Mutating a minibinder against a Streptomycetaceae glycoside hydrolase

The target was a glycoside hydrolase from Streptomycetaceae, possibly a single domain of it: MPVRITRALSALTLAAVGGTMLAPGAVPDAHAAPAAAGKALNVAASKRGAPYQWGAIGPHRFDCSGLTLYSYKRAGKKLPRTAQAQYNKTRRVGRSERRKGDLVFFHGRGGVYHVGIYAGKNKIWHSPKSGSWVKLDRIWTGSVSYGRVR

The starting design was a helical minibinder of 93 residues: MTVEELAELMLEAAAEYAEKLGGEEGEKFLEGIERYAKKLVEERVDVSGVKTSEELYLAIAEQFNKHPPSKFGIEPPKAAEYLQLLVAIFEKQ

The predicted pose of the binder on its target:
Amino acid sequence: MPVRITRALSALTLAAVGGTMLAPGAVPDAHAAPAAAGKALNVAASKRGAPYQWGAIGPHRFDCSGLTLYSYKRAGKKLPRTAQAQYNKTRRVGRSERRKGDLVFFHGRGGVYHVGIYAGKNKIWHSPKSGSWVKLDRIWTGSVSYGRVR
Amino acid sequence: MTVEELAELMLEAAAEYAEKLGGEEGEKFLEGIERYAKKLVEERVDVSGVKTSEELYLAIAEQFNKHPPSKFGIEPPKAAEYLQLLVAIFEKQ
């Protein structure tokens, strides 16, 4: 009688384990990335209204990669200075696997020209251009890719 | 580096970017960068401290703040793309 209860619990545990072993890309970053990613996203949002400036990395003015660099630095992660370098350093993730805090890279003919932080619902926090400020915008093109900070 | 060396690098990157743009769009972009680089040489901009790609990025960013690319017929999105390419070419040296 008592042995049958123990076997039933073991069977349920085995079924759960089998479903999670097929995601090797999530294992190294899954536990660290959600915490840092969430913090970085909150930092970026806290800079709403900060003016755009070429070469700026905060705390009061930002260019596009300056905002991402600043936000992740305050989350304990180091990013390189330029959007292209951030693209090269981050792990590629597909559109269906994107999460809040992932970087969104905008591609043009000369390479990556813009970067923001994914905020869910197809939106980003970013510092867009001269004469603008840090704000929440819808992703406006399909020519994007997603990068996960390690 | 000297400002003349910077101007040569800028023109090299501009030629590559202009090929990617193609046609009149590429030619106009190259002409804009030619005028821009000439302005930097005329002003004798001090770039002697530039040794890394990050320092180059920041040196150009400073000039873009002082002399907006739009005044040279260079649209801001193209200026952003170009700057990334310029830095990449510099890193290969």
């Amino acid at each position: 009688m008592p042995v049958r209860i123990t076997r039933a619990l073991s069977a349920l545990t085995l079924a759960a384990v089998g479903g999670t072993m097929l995601a090797p890309g999530a294992v190294p970053d899954a536990h660290a990335a959600p915490a840092a990613a969430g913090k970085a996203l909150n930092v970026a949002a806290s800079k709403r209204g900060a003016p755009y400036q070429w070469g700026a990395i905060g705390p009061h003015r930002f260019d596009c990669s300056g905002l991402t660099l600043y936000s992740y630095k305050r989350a304990g992660k180091k990013l390189p200075r330029t959007a292209q370098a951030q693209y090269n350093k981050t792990r590629r993730v597909g559109r269906s696997e994107r999460r809040k805090g992932d970087l969104v890279f905008f591609h043009g003919r000369g390479g990556v020209y813009h970067v923001g932080i994914y905020a869910g619902k197809n939106k980003i926090w970013h510092s867009p251009k001269s004469g603008s400020w840090v704000k929440l915008d819808r992703i406006w093109t399909g020519s994007v890719s997603y990068g996960r900070v390690r | 580096m000297t400002v003349e060396e910077l101007a040569e690098l800028m023109l090299e990157a501009a030629a590559e970017y202009a090929e990617k743009l193609g046609g009149e769009e590429g030619e106009k972009f190259l002409e804009g960068i030619e005028r821009y680089a000439k302005k930097l040489v005329e002003e004798r901009v001090d770039v002697s401290g530039v040794k890394t790609s990050e320092e180059l990025y920041l040196a150009i960013a400073e000039q873009f703040n002082k002399h907006p690319p739009s005044k040279f017929g260079i649209e801001p999105p193209k200026a952003a793309e170009y700057l990334q390419l310029l830095v990449a070419i510099f890193e290969k040296q």

The site consisted mostly of target loops, including Q53 to G55, D63, R81 and T82, G108 to G110, V112, K129 and S130, with Y113 on a strand and S65, A83 and Q84 in helices. The binder met it with helices 1, 3 and 4. All structures and binding outcomes here were computed, not measured. Each step was made on the working design, meaning the best so far, and compared with it.

Step 1, L58V with A79T, was predicted to be harmless but no improvement, so neither mutation was kept. On helix 3, the shorter valine lost the leucine's contact with target G55, while on helix 4 the threonine lay against target W54 as the alanine had. Helix 1 also lost contacts with target R109 and G110, and binder N65 stopped packing against target W54, with little apparent net cost.

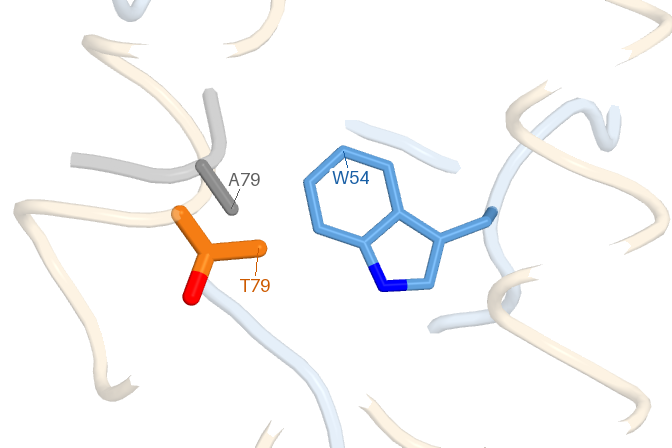
A79T beside target W54, with the old side chain gray, the new one orange and the target blue. Only one of the repeated predictions is pictured each time, with dashes for its possible hydrogen bonds; only those that persist from model to model count as bonds in the text.

Step 2, Y57A, was computed to be highly unfavorable. This helix 3 tyrosine had hydrogen-bonded to target D63 and rested against target R81 and T82. Alanine offers neither the hydroxyl nor the ring, which probably explains why the binder could no longer be placed reliably.

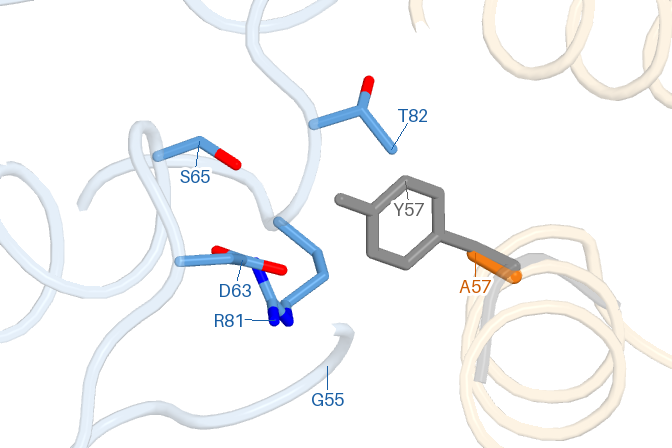
Y57A laid onto the earlier pose, near target D63, R81 and T82.

Step 3 paired P77R with Q84M, both on helix 4, and was favored by the calculation. Proline had only grazed target Y113, whereas arginine packed against it. Binder residue 84 moved from the target's own Q84 to target T82. Arginine often sits well on aromatic rings, and methionine suits a threonine's methyl group, so either could have helped. Both entered the working design.

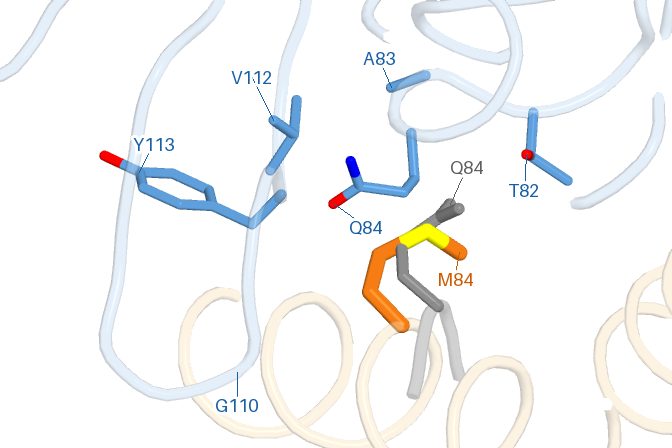
Binder Q84M among target T82, Q84, V112 and Y113.

With A61T and R77E in step 4, the design was far less likely to bind, by the model. No dependable binding arrangement emerged. A61, on helix 3, had sat against target W54, where a branched threonine may not fit, and glutamate reversed the charge beside target Y113. The two effects could not be separated.

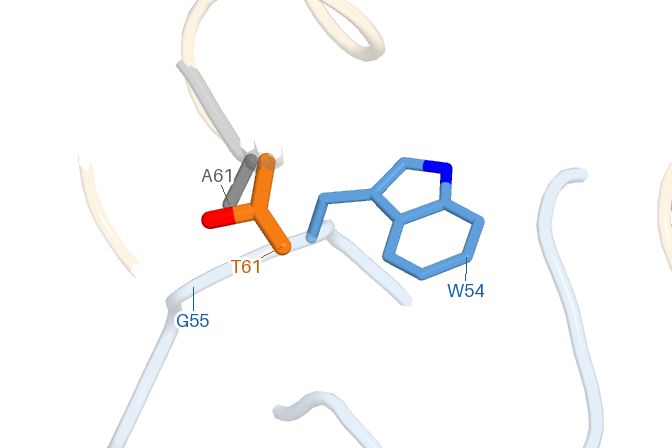
A61T superimposed on the earlier pose, with target W54 and G55.

Step 5, R77Q with E81M, was predicted to be very harmful. Glutamine only brushed target Y113 and K129. Further along helix 4, methionine kept the glutamate's contact with target Y113 but lost target G108. Binder A80 gained packing with target W54, while binder L21 lost its packing with target R109. A looser fit around target Y113 and the neighboring loop was a plausible cause.

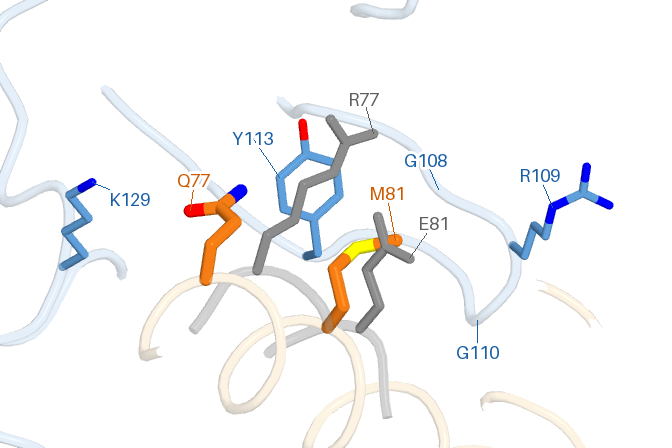
E81M and R77Q with target G108, R109, Y113 and K129.

The helix 4 mutations A80V and L85N, in step 6, were strongly disfavored by the calculation. Both positions had been at the margin of contact, and now valine pressed against target W54 and asparagine hydrogen-bonded to the backbone of target G110. However, the binder shifted, and its L21, R77 and E81 lost their packing against target R109, Y113 and G108, respectively. The new contacts may have come at the expense of better ones.

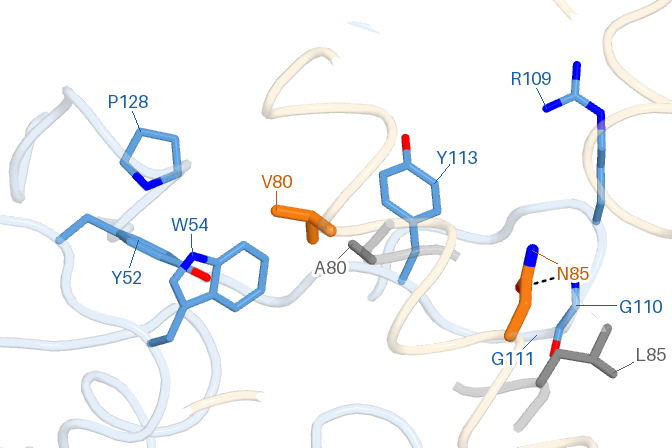
A80V and L85N with target W54, G110 and Y113.

Step 7, Y57R, left the design much less likely to bind, by the model, and its placement was uncertain. Arginine could in principle pair with target D63, but it would also bring a positive charge next to target R81 and give up the ring's packing.

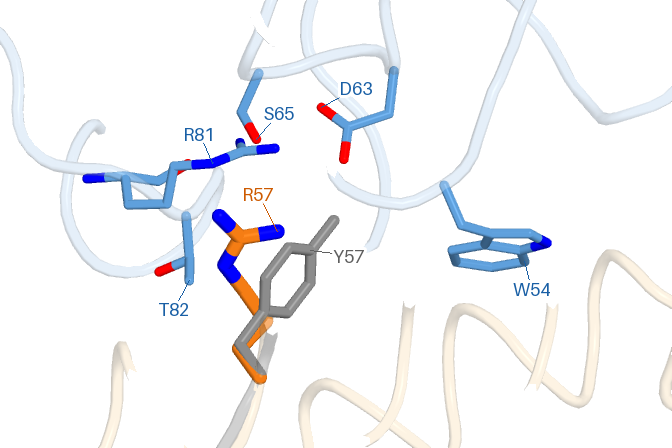
Y57R overlaid on the earlier pose, near target D63, R81 and T82.

Step 8 combined A61R and E81Y and was computed to be very unfavorable. The model found no convincing way to seat the binder. Both side chains grew, so crowding was possible either at target W54, where the alanine had been, or at target G108 and Y113, where the glutamate had been.

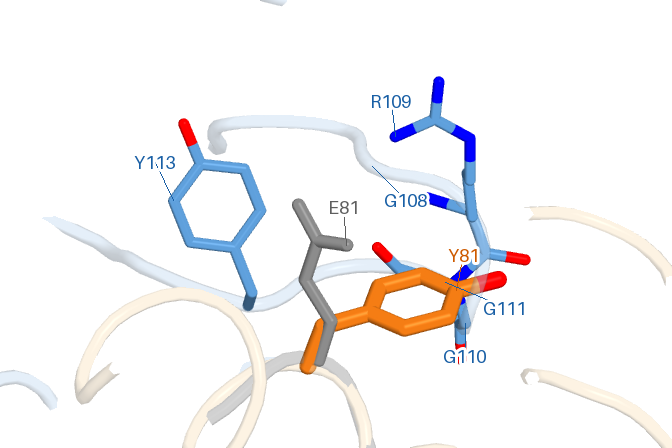
E81Y set on the earlier pose, beside target G108 to G111 and Y113.

F64V alone, in step 9, was predicted to be very harmful. Valine still touched target W54 from helix 3, but neighboring binder N65 no longer packed against that tryptophan. A small branched side chain probably could not replace the broad surface that phenylalanine offers another aromatic ring.

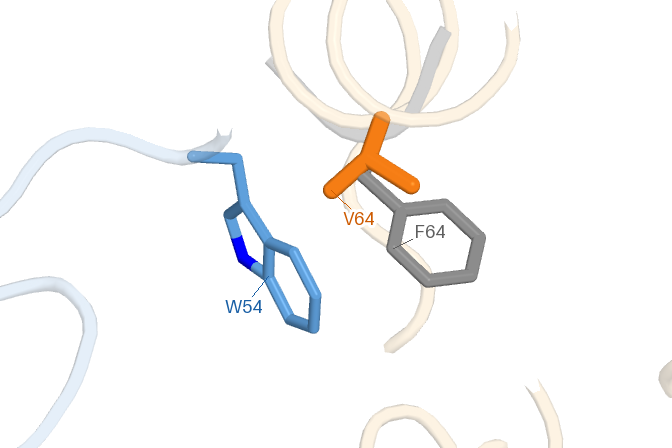
F64V next to target W54.

Step 10 repeated F64V with L85S added and was also strongly disfavored. Valine again met target W54, and serine, like the leucine before it, hardly reached target G110. Given step 9, losing the phenylalanine seemed enough to explain the result.

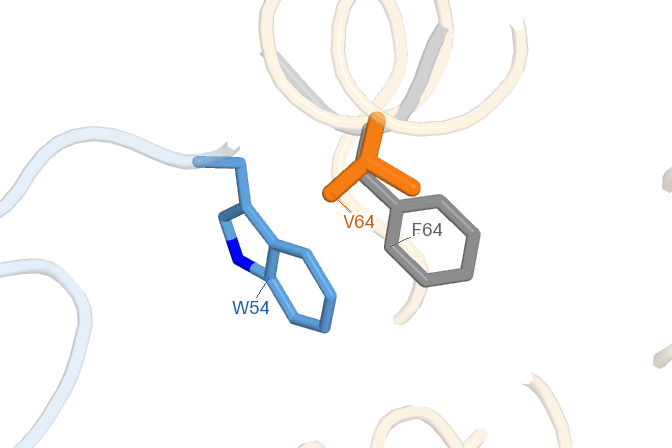
F64V in the double mutant, with target W54.

In step 11, K20R with E54D was computed to be about neutral, and neither was kept. On helix 1, arginine retained the lysine's packing against target R109 and added a hydrogen bond to its backbone. On helix 3, the shorter aspartate largely withdrew from target R81, and the binder shifted. A gain and a loss may have canceled out.

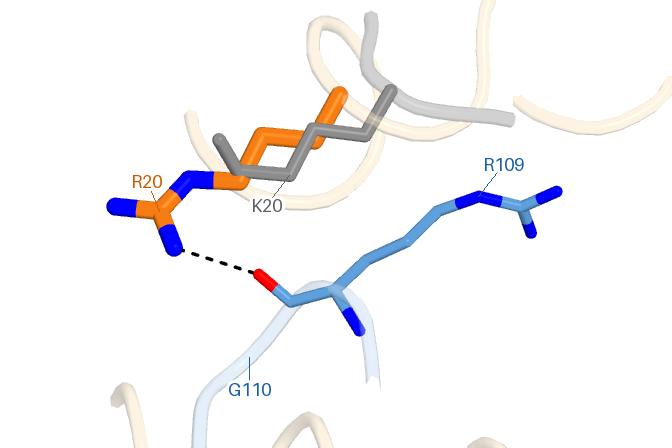
K20R beside target R109 and G110.

Step 12, P76E, was predicted to be helpful and joined the working design. The proline on helix 4 had made no lasting target contact. Glutamate hydrogen-bonded to target W54 and to both the side chain and backbone of target S130, and packed against target W54 and K129. Binder E81 also gained a hydrogen bond to the backbone of target R109. As the only mutation, P76E earned the credit, probably because a carboxylate suits a cluster of hydrogen-bond donors near a lysine.

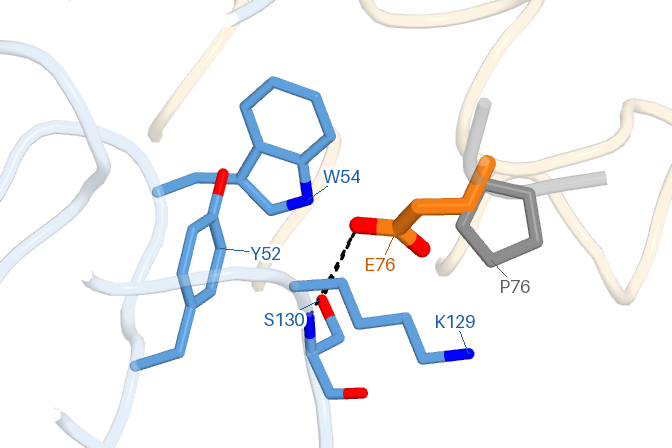
P76E among target Y52, W54, K129 and S130.

L21I with E76R, in step 13, was computed to be highly unfavorable. Arginine lost the glutamate's hydrogen bonds and merely skimmed target W54 and K129. On helix 1, I21 engaged target R109 through packing and a backbone hydrogen bond, but binder K20 and E81 lost contacts with that residue. The charge reversal was the likelier cause, though it was not tested alone.

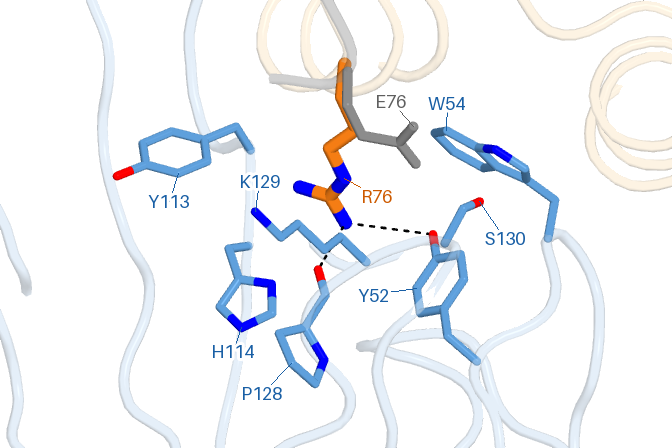
E76R with target W54, Y113, K129 and S130.

Step 14, A61L with E76T, made binding far less likely, by the model, and gave no trustworthy complex. Leucine may have crowded target W54, while the short, neutral threonine was unlikely to reproduce the glutamate's bonds to target W54 and S130.

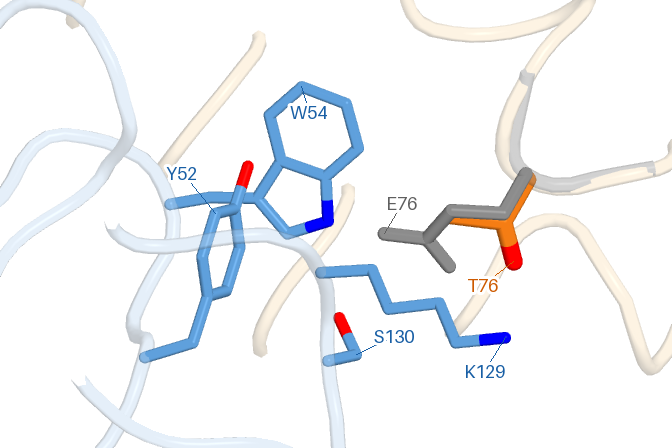
E76T placed on the earlier pose, near target W54, K129 and S130.

The calculation favored step 15, E19R with E54D, and both mutations were carried forward. Residue 19 on helix 1 had no persistent target contact before or after, and aspartate lay against target R81 as glutamate had. The contacts did not explain the gain. E54D had also been part of the neutral pair in step 11, but neither mutation was tried alone.

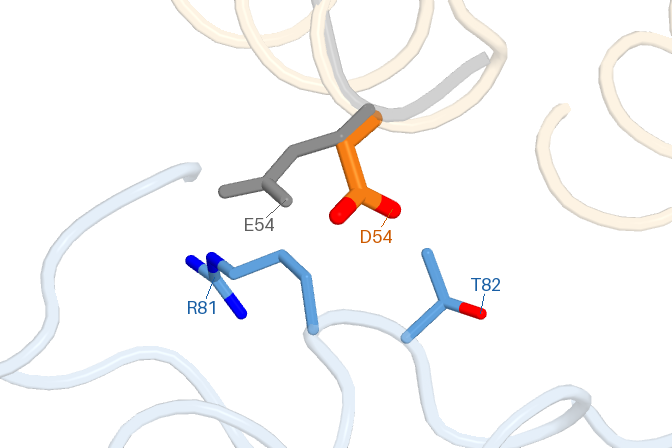
Binder E54D beside target R81 and T82.

Step 16, L58H with E81L, was predicted to be very harmful, and the binder's position became unclear. Histidine put a polar ring where leucine had met target G55, and E81L removed the carboxylate near target G108 and Y113. Since position 58 had tolerated valine and every variant replacing E81 had fared badly, E81L was the stronger suspect, without being isolated.

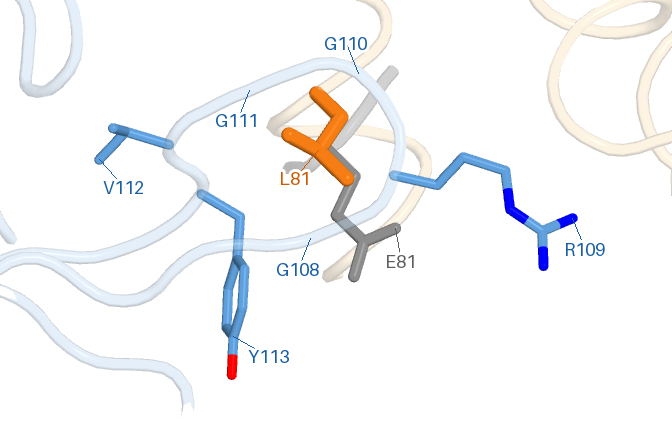
E81L mapped onto the earlier pose, with target G108 to Y113.

K20Q and D54W, in step 17, were heavily disfavored by the calculation. Glutamine still lay against target R109 and the new tryptophan against target R81, while binder Y17 lost target G110. These modest contact changes hardly accounted for so large a drop, though removing a negative charge beside target R81 may have contributed.

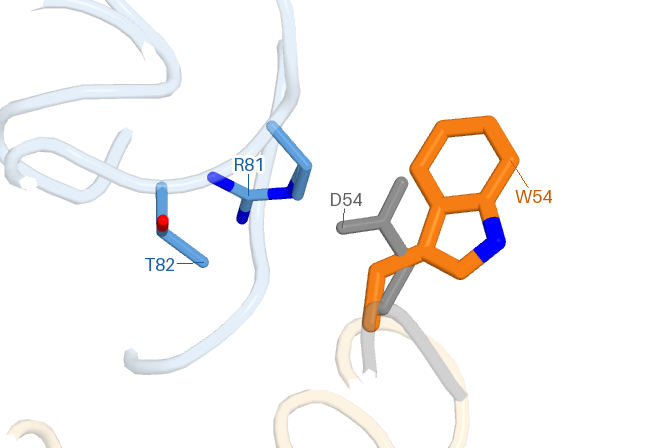
Binder D54W with target R81 and T82.

Step 18, E25Y with Y57N, was computed to be very unfavorable, with no reliable placement of the binder. E25 on helix 2 had scarcely touched target R109. Asparagine was probably too short to span target D63, R81 and T82 as the tyrosine had, consistent with the other replacements of Y57.

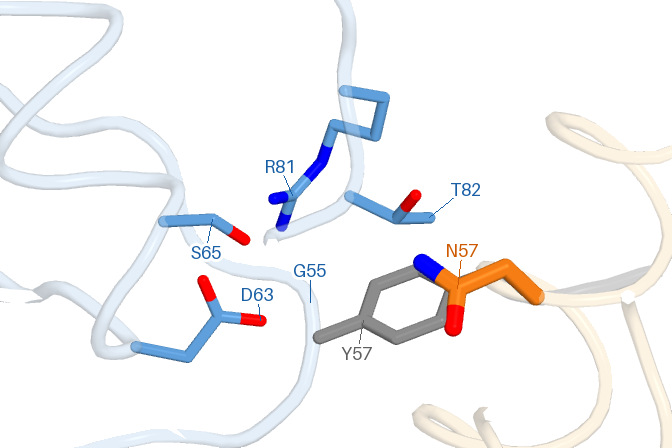
Y57N laid over the earlier pose, near target D63, R81 and T82.

The best design overall came from step 15 and carried E19R, E54D, P76E, P77R and Q84M. By the model, it was far more likely to bind than the starting design, and its interface was predicted with confidence. Its sequence was: MTVEELAELMLEAAAEYARKLGGEEGEKFLEGIERYAKKLVEERVDVSGVKTSDELYLAIAEQFNKHPPSKFGIEERKAAEYLMLLVAIFEKQ

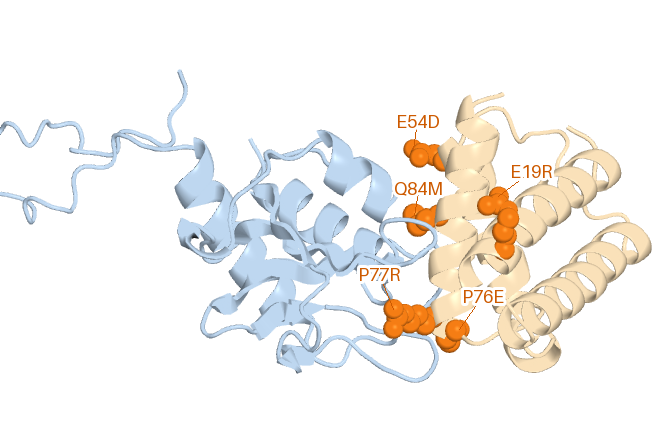
The whole final complex, with the target pale blue, the binder pale orange and the side chains that differ from the start as orange spheres.

The predictions favored a binder that surrounded target W54, here with A61, F64, N65, E76 and L83. Single mutations gave the clearest support to a large aromatic side chain at binder position 64, a glutamate at 76 reaching target S130, and a tyrosine at 57 linking target D63 with R81 and T82. Paired mutations suggested, less firmly, a small residue at 61, an acidic one at 54 beside target R81, arginine at 77 and glutamate at 81 around target Y113, and methionine at 84 against target T82 and V112.

The predictions disfavored replacing binder Y57 or shrinking F64, as well as variants that added bulk at 61 or removed the charges at 54, 76, 77 or 81. They also weighed against gaining contacts at binder positions 80 and 85 when doing so displaced the existing ones.